# Exploring an antibody interface with a cupin protein

The starting design is an antibody Fv that rests its heavy-chain CDR-H2 loop against a cupin type-2 domain-containing protein from Cytophagales, while its light chain meets a positively charged stretch of the target. All structures and binding outcomes here come from computation, not experiment.

Target: MQRSKGLNRLLLAFLLTLTHIFVSAQVKDARSPSTSIFPKGQLAPASNFTGKAWVHPLIPADSVFNIPVSSVTFEPGARTYWHSHGGGQGIIAIDGVGYYQEKGKPIQVLRKGDAVKCPPGTPHWHGASPETGFVQMAVTPNHANGRVKWLQPVTAAEYTNTK

Starting design: VH: QVQLQQSGAELARPGASVKLSCKASGYTFTNHDINWVKQRTGQGLEWIGEIDILAAALYYNEKFKGKATLTADKSSSTAYMQLSSLTSEDSAVYFCTRLAQLEGKPSKNLDYWGQGTLVTVSA VL: QAVVTQESALTTSPGETVTLTCRSSTGAVTEDNNPNWVQEKPDHLFTGLIGGTSNRLPGVPARFSGSLIGDKAALTITGAQTEDEAIYFCALDFKGRWVFGGGTKLTVL

A model of the two together, with the target as the first chain:
């Protein structure tokens, strides 16, 4: 009897160890993009982002082509502050799972291939879901309606309001 | 300590171009925008434009589109402004200034200024 | 285009309180204009003082404060000192475009 109890505890511990390893491997693969088709770029400033994010210019603005295109990479839970663009902004989901919200509207979940167009002057935010990182392109016309206007942080309550 | 070190004085002929530099130190260059400002002798300040170095975005005062071209080199932490087709009206002191957001505040501020670069366009 | 107007000159004395104002041609100055105050000393030594209407920048003495008073932005120097003799520029943000006032020459006698 005592030998069978010791064996059962050893088998249970072994099975629990195997499930922890398996679950950890799956969660790690789903949570953070390990590789993107774009370089990660520079760490975004904490003054405009909650959590860690990176910005890499893909098509820099110039005097002829003043529509900068960047890739943005978010760790799980990371997001921009509320902000607006005078010329609007296009957001294209490249990898992972993202959140996008315009002021006064519910959160939209963005998956690979999804796109949204934020109207000019409309406060919005975007970032990764809590469980999975997010990679997006940002297409930002920069014209007479002004540069990006950064607003307040997205609160934890706002971020988790999926209704 | 944050510093913006500008290039030396320029003497140019009408129709030429000059390229001014603004070397940033004491902070992460991509975290804050660089703005350029013109001051004519005995006159006020005139905003030229802004470069968002992180996003590689450009914002110009319409008066200076075609006159000024803003660029940056991340590897050297240096912002540049090229002035083209110079005339005597371009004779001025030109400043770079950092547009930075204080932690926990939503607004951006023109907090640090370069020492200025005198441009003289001789007829 | 917007015009930003400041007093051309003001005179004060050490220890006095002086207020500089900043008016917009387009209407009342609000937080959305992100009022900034910048000090110019000889020779072209520019220092940011106040941003976001009232936020004192690092290293700026506590005697400098910013506010909105009526339709204007204001810079108040409480207990002016002789080293405060300078030119003070207001800058207002109009949808991403900065417009500077003409500057106020403050004399401290």
């Amino acid at each position: 009897m005592q030998r069978s109890k010791g064996l059962n505890r050893l088998l249970l511990a072994f099975l629990l160890t195997l499930t922890h390893i398996f679950v950890s491997a799956q969660v790690k693969d789903a949570r953070s993009p390990s590789t993107s088709i774009f370089p990660k770029g520079q760490l975004a400033p904490a003054s405009n982002f909650t959590g860690k994010a990176w910005v890499h210019p893909l098509i820099p603005a110039d005097s002829v082509f003043n529509i900068p295109v960047s890739s943005v990479t978010f760790e799980p839970g990371a997001r921009t502050y509320w902000h607006s663009h005078g010329g609007g902004q296009g957001i294209i989901a490249i990898d992972g799972v993202g959140y996008y919200q315009e002021k006064g509207k519910p959160i939209q979940v963005l998956r690979k291939g999804d796109a949204v167009k934020c109207p000019p002057g409309t406060p919005h935010w975007h970032g990764a879901s809590p469980e999975t990182g997010f990679v997006q392109m940002a297409v930002t016309p920069n014209h007479a309606n002004g540069r990006v206007k950064w607003l307040q942080p997205v609160t934890a309550a706002e971020y988790t309001n999926t209704k | 300590q944050v510093q913006l070190q500008q290039s030396g004085a320029e003497l140019a002929r009408p129709g030429a171009s000059v390229k001014l530099s603004c070397k940033a130190s004491g902070y992460t260059f991509t975290n804050h925008d660089i703005n350029w400002v013109k001051q004519r002798t005995g006159q006020g300040l005139e905003w030229i434009g802004e470069i968002d170095i992180l996003a590689a975005a450009l914002y110009y005062n319409e008066k200076f589109k075609g006159k000024a071209t803003l660029t940056a080199d991340k590897s050297s932490s240096t912002a540049y402004m090229q002035l083209s087709s110079l005339t005597s009206e371009d004779s001025a002191v030109y400043f770079c200034t950092r547009l930075a957001q204080l932690e926990g505040k939503p607004s951006k501020n023109l907090d640090y200024w370069g020492q200025g670069t005198l441009v003289t366009v001789s007829a | 285009q917007a015009v930003v107007t400041q007093e051309s000159a003001l005179t004060t004395s050490p220890g006095e309180t002086v207020t500089l104002t900043c008016r917009s041609s387009t209407g009342a100055v609000t937080e959305d204009n992100n009022p900034n105050w910048v000090q110019e000393k000889p020779d072209h030594l520019f220092t940011g003082l106040i941003g976001g209407t009232s936020n004192r920048l690092p290293g700026v003495p506590a005697r400098f404060s910013g506010s909105l008073i009526g339709d204007k932005a204001a810079l108040t120097i409480t207990g002016a000192q002789t080293e405060d003799e300078a030119i003070y520029f207001c800058a207002l943000d109009f949808k991403g475009r900065w417009v500077f006032g003409g500057g106020t020459k403050l004399t401290v006698l």

Numbering runs sequentially along each chain. Antibody residues are marked heavy or light, and all others belong to the target.

Heavy N31 sits against P45, and heavy L54 against A44 and V55. Heavy A56 meets P57 and P60 and shares a backbone hydrogen bond with A61, while heavy L58 touches A61 and D62 and bonds through its backbone to N66.

Elsewhere, the target's R147 forms salt bridges with heavy E50 and light D93 and hydrogen-bonds to the backbone of light G96. Heavy Y59 lies against R147 and N142, and light D32 pairs with K149. Each mutant is built on the current lead, initially this design, and compared with it.

## Heavy Q101K

The heavy Q101K mutant is predicted to bind far less avidly than the current lead. The CDR-H3 glutamine only brushes S47, N48 and W150, yet with lysine the complex cannot be modelled reliably. Added positive charge may be unwelcome near a stretch carrying R147 and K149. Glutamine stays.

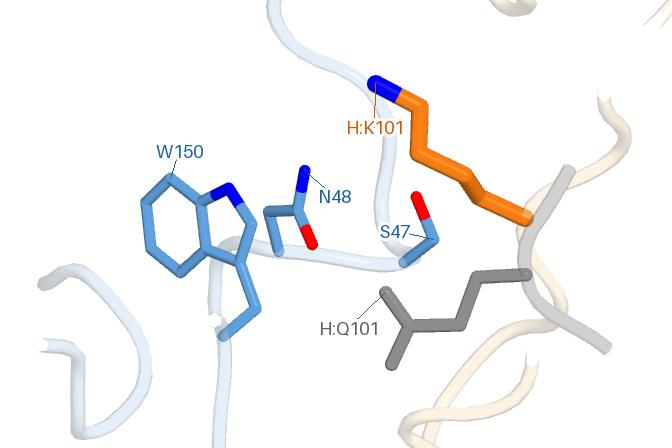
Heavy Q101K, with the old side chain in gray, the new one in orange, and target residues S47, N48 and W150 in blue. Each close-up shows one of several predicted models, with close polar atoms joined by dashes; the description keeps to bonds found in a majority of the models.

## Heavy L54S

After heavy L54S, predicted affinity is much lower. Leucine gives CDR-H2 a nonpolar contact with A44 and V55, and the serine mutant has no dependable docking position. A small polar side chain probably cannot cover this greasy patch, so leucine is kept.

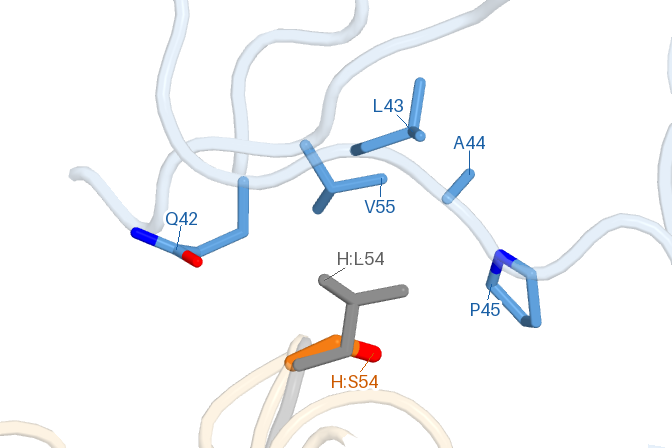
Heavy L54S, overlaid on the earlier design's pose, near target residues A44, P45 and V55.

## Heavy P106F

Against the current lead, heavy P106F is expected to bind far more weakly. The CDR-H3 proline grazes W150 and L151; with phenylalanine, the antibody's placement becomes uncertain. Proline may hold the loop in shape, or the site may lack room for a large side chain. The substitution is dropped.

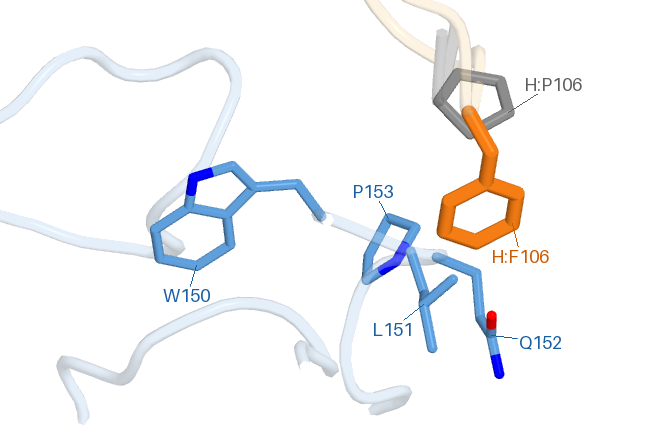
Heavy P106F, overlaid on the earlier design's pose, beside target residues W150, L151, Q152 and P153.

## Light W98Q

The light W98Q mutant is predicted to bind less avidly than the current lead. The CDR-L3 tryptophan lightly touches R147, whereas glutamine makes no lasting target contact, and heavy K108 now leans on that arginine. The large ring may help support the site around R147, and it is retained.

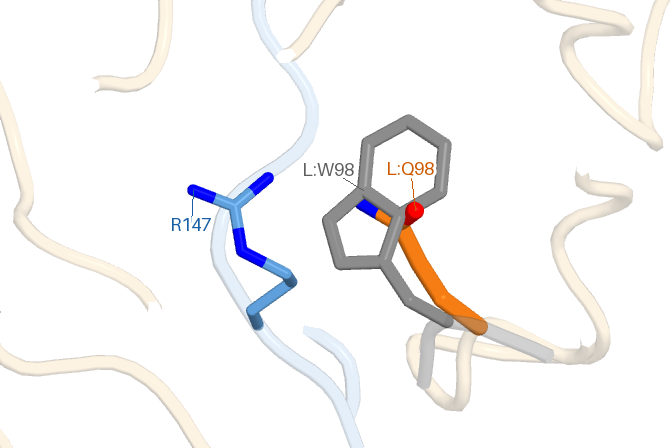
Light W98Q beside target residue R147.

## Heavy P106R

After heavy P106R, computed affinity is far lower. Arginine settles against L151, which proline only skims along with W150, but the antibody shifts on the target. As with phenylalanine, extra bulk or lost backbone rigidity could be responsible. Proline remains.

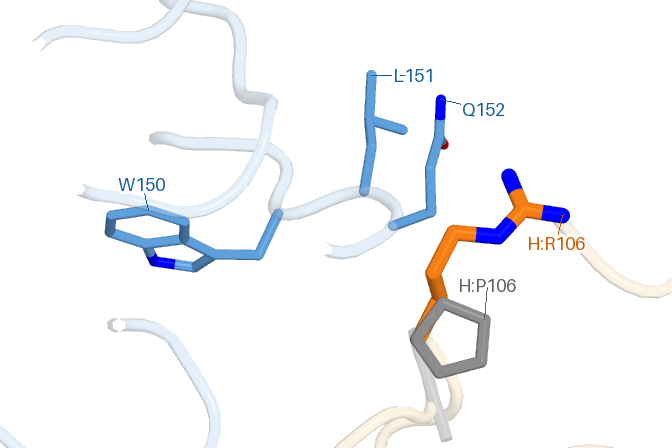
Heavy P106R with target residues W150, L151 and Q152.

## Light K95T

Light K95T and the current lead are expected to bind about equally. The CDR-L3 lysine has glancing contact with N145, G146 and R147, while threonine's backbone hydrogen-bonds to the backbone of R147. That bond brings no evident net benefit, and the substitution is not adopted.

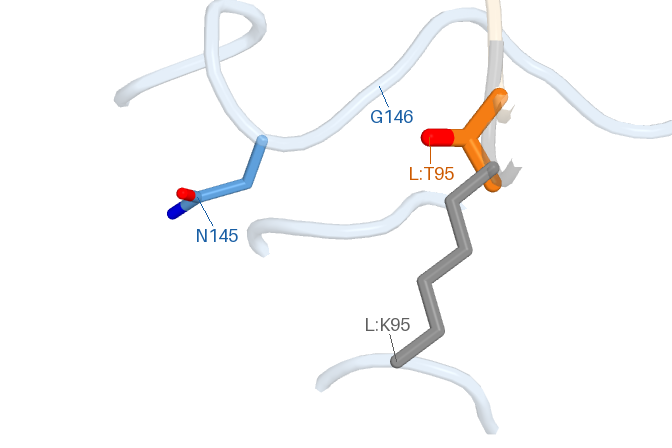
Light K95T near target residues N145 and G146.

## Heavy L58I, light D93R and light G96D

The mutant combining heavy L58I, light D93R and light G96D is predicted to bind far less avidly. It yields no trustworthy arrangement, leaving the fate of the old contacts unknown: heavy L58 with A61, D62 and N66, and both light residues with R147.

Light D93R is a plausible culprit, since it turns the arginine's salt-bridge partner into a like charge, but the effects cannot be separated. All three substitutions are discarded.

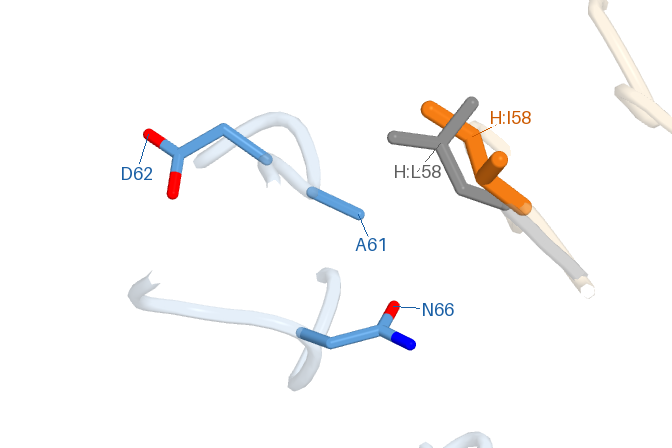
Heavy L58I, overlaid on the earlier design's pose, with target residues A61, D62 and N66.

## Heavy A55F

After heavy A55F, predicted affinity is higher. Alanine in CDR-H2 scarcely reaches P57, P68 and S70, whereas phenylalanine rests on the target's V55, a strand residue also contacted by heavy L54. The ring probably buries more of this nonpolar surface. This mutant becomes the current lead.

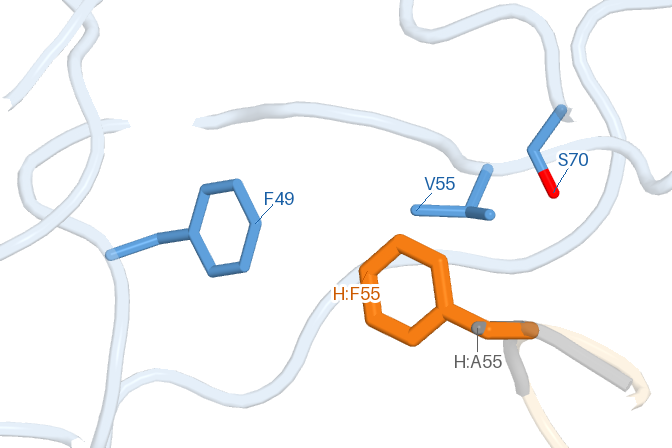
Heavy A55F among target residues F49, V55 and S70.

## Light G96T

Compared with the current lead, light G96T is expected to bind more tightly. Glycine in CDR-L3 offers R147 only a backbone hydrogen bond. Threonine fits against G146 and R147 and hydrogen-bonds to the arginine's backbone, suggesting that its compact, hydroxyl-bearing side chain suits this loop.

Further away, heavy Q101 bonds to the backbone of W150, heavy E103 bonds to Y81, and heavy L58 recovers its bond to N66. The substitution joins heavy A55F in the current lead.

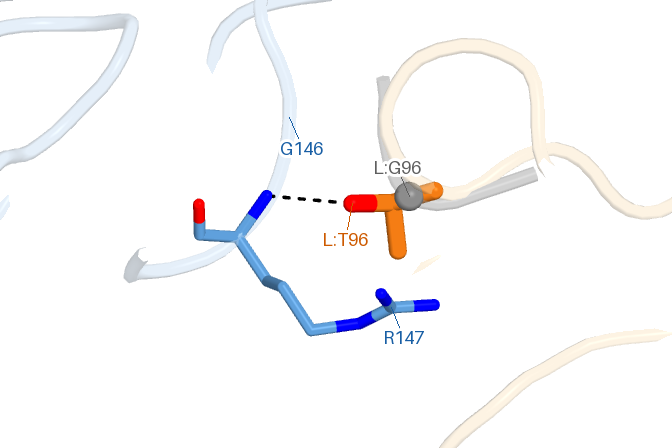
Light G96T beside target residues G146 and R147.

## Heavy Q101K in the updated design

On this background, the heavy Q101K mutant is predicted to bind less avidly. Glutamine now lies against W150 and bonds to its backbone, while lysine merely skims S47 and N48.

Heavy E103 trades S47 and Y81 for A46, and heavy P106 loses contact with K149. Heavy G104 gains a bond to Y81 and heavy L54 regains A44, apparently without compensating. Positive charge again looks a likely liability, so glutamine stays.

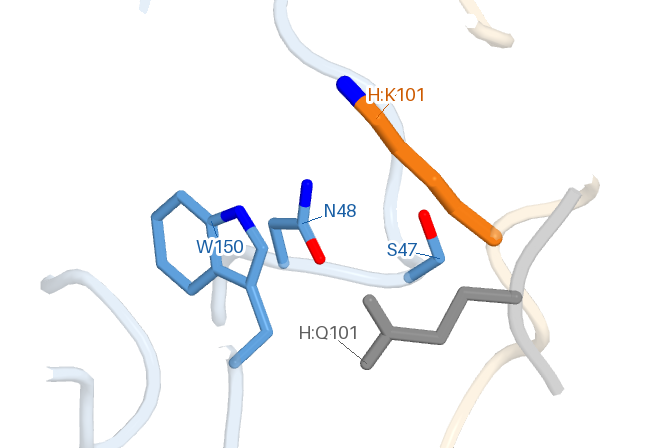
Heavy Q101K with target residues S47, N48 and W150.

## Heavy A100S, heavy K108Q and light K95S

After heavy A100S, heavy K108Q and light K95S together, computed affinity is higher. In CDR-H3, heavy position 100 has no persistent target contact either way. Heavy K108 only grazes R147, V148 and W150, whereas glutamine hydrogen-bonds to R147. Light K95 lies against N145, while serine makes a backbone-to-backbone bond with R147.

Heavy W47 also meets R147, heavy L54 returns to A44, and heavy Y59 moves from N142 to H143. The bonds from heavy Q101 to W150 and heavy E103 to Y81 disappear. Removing lysines near R147 may ease repulsion, though no single substitution can take the credit. All three enter the current lead.

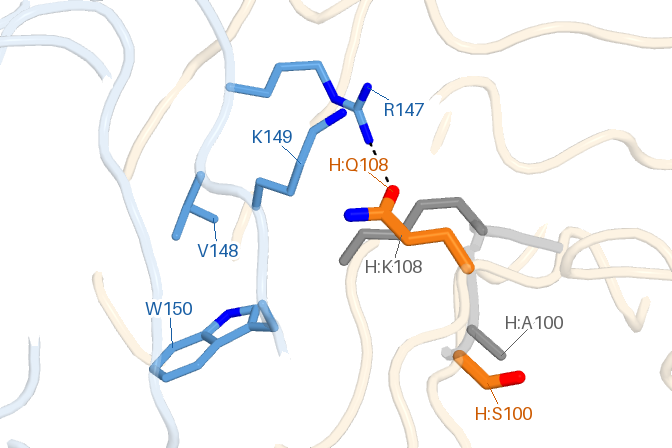
Heavy K108Q and heavy A100S with target residues R147, V148, K149 and W150.

## Heavy Q101S

Heavy Q101S and the current lead are expected to bind about the same. Glutamine now hydrogen-bonds to N48, while serine just brushes S47, N48 and W150, and heavy Q108 loses its bond to R147. Those bonds seem dispensable, suggesting that lysine's trouble here lies in its own charge or length. The current lead is unchanged.

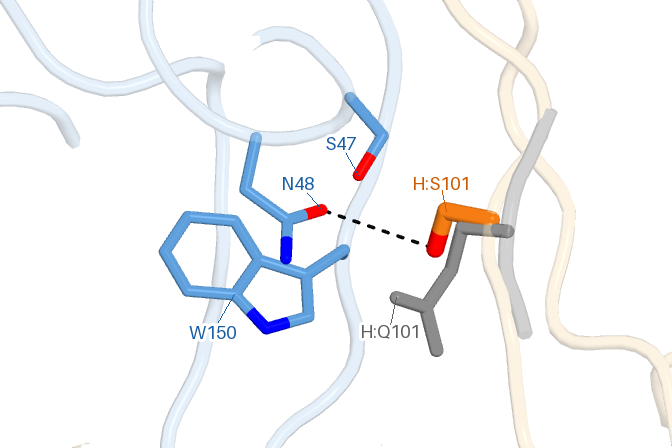
Heavy Q101S near target residues S47, N48 and W150.

## Light R97A

The light R97A mutant is predicted to bind much as the current lead does. Neither residue at this CDR-L3 position steadily engages the target, which probably explains why removing the charge matters so little. Arginine is kept.

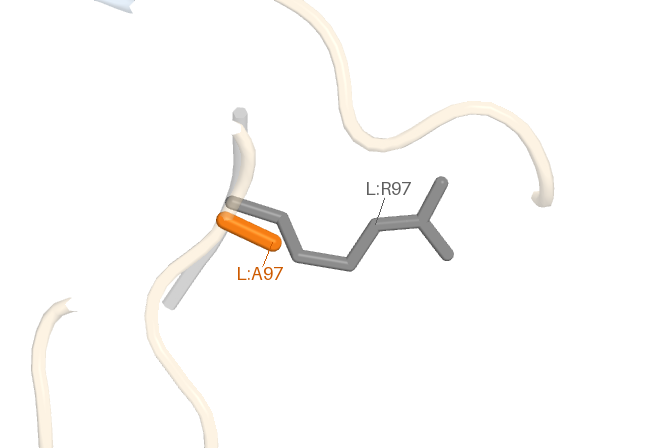
Light R97A, with no target residue close enough to be drawn.

## Heavy Y59N

After heavy Y59N, predicted affinity is lower. The CDR-H2 tyrosine presses against H143 and R147, but asparagine makes only faint contact with those residues, A144 and G146. Heavy A57 picks up H143, while heavy W47 loses R147. The aromatic ring likely provides a broad surface that a short amide cannot replace. Tyrosine stays.

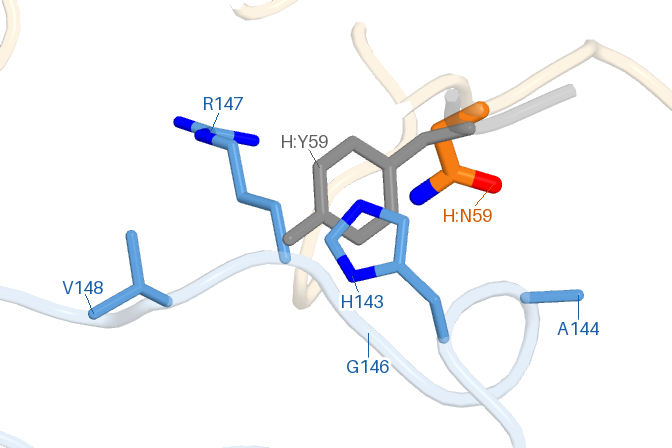
Heavy Y59N with target residues H143, A144, G146, R147 and V148.

## The final design and what the target wants

The best design carries heavy A55F, heavy A100S, heavy K108Q, light K95S and light G96T. It is predicted to bind far better than the starting design, and its interface is modelled with confidence.

Final design: VH: QVQLQQSGAELARPGASVKLSCKASGYTFTNHDINWVKQRTGQGLEWIGEIDILFAALYYNEKFKGKATLTADKSSSTAYMQLSSLTSEDSAVYFCTRLSQLEGKPSQNLDYWGQGTLVTVSA VL: QAVVTQESALTTSPGETVTLTCRSSTGAVTEDNNPNWVQEKPDHLFTGLIGGTSNRLPGVPARFSGSLIGDKAALTITGAQTEDEAIYFCALDFSTRWVFGGGTKLTVL

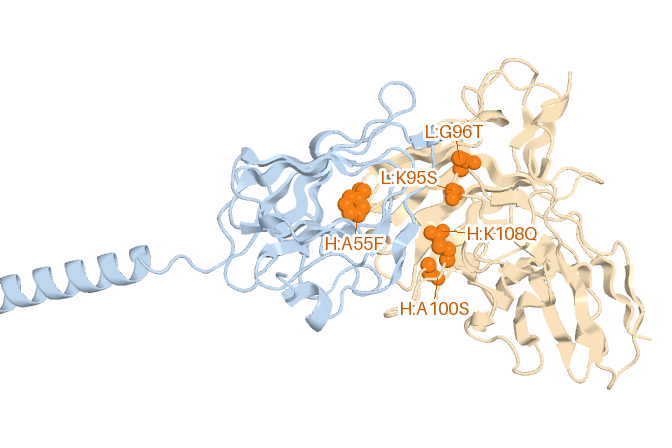
The final complex, with the target in pale blue, the antibody in pale orange, and side chains that differ from the start as orange spheres.

The predictions favor nonpolar cover over the target's A44 and V55, supplied by leucine at heavy 54 and phenylalanine at heavy 55. Next to them, heavy A56 and heavy L58 provide backbone hydrogen bonds.

Around R147, the favored design keeps acids at heavy 50 and light 93, and aromatic rings at heavy 59 and light 98. Threonine is preferred to glycine at light 96, where it ends up against N145. Neutral polar residues at heavy 108 and light 95 are favored as part of a group with heavy S100.

The predictions argue against lysine at heavy 101, bulky replacements for heavy P106, and smaller polar residues in place of heavy L54, heavy Y59 or light W98. Adding positive charge beside R147 is probably also best avoided.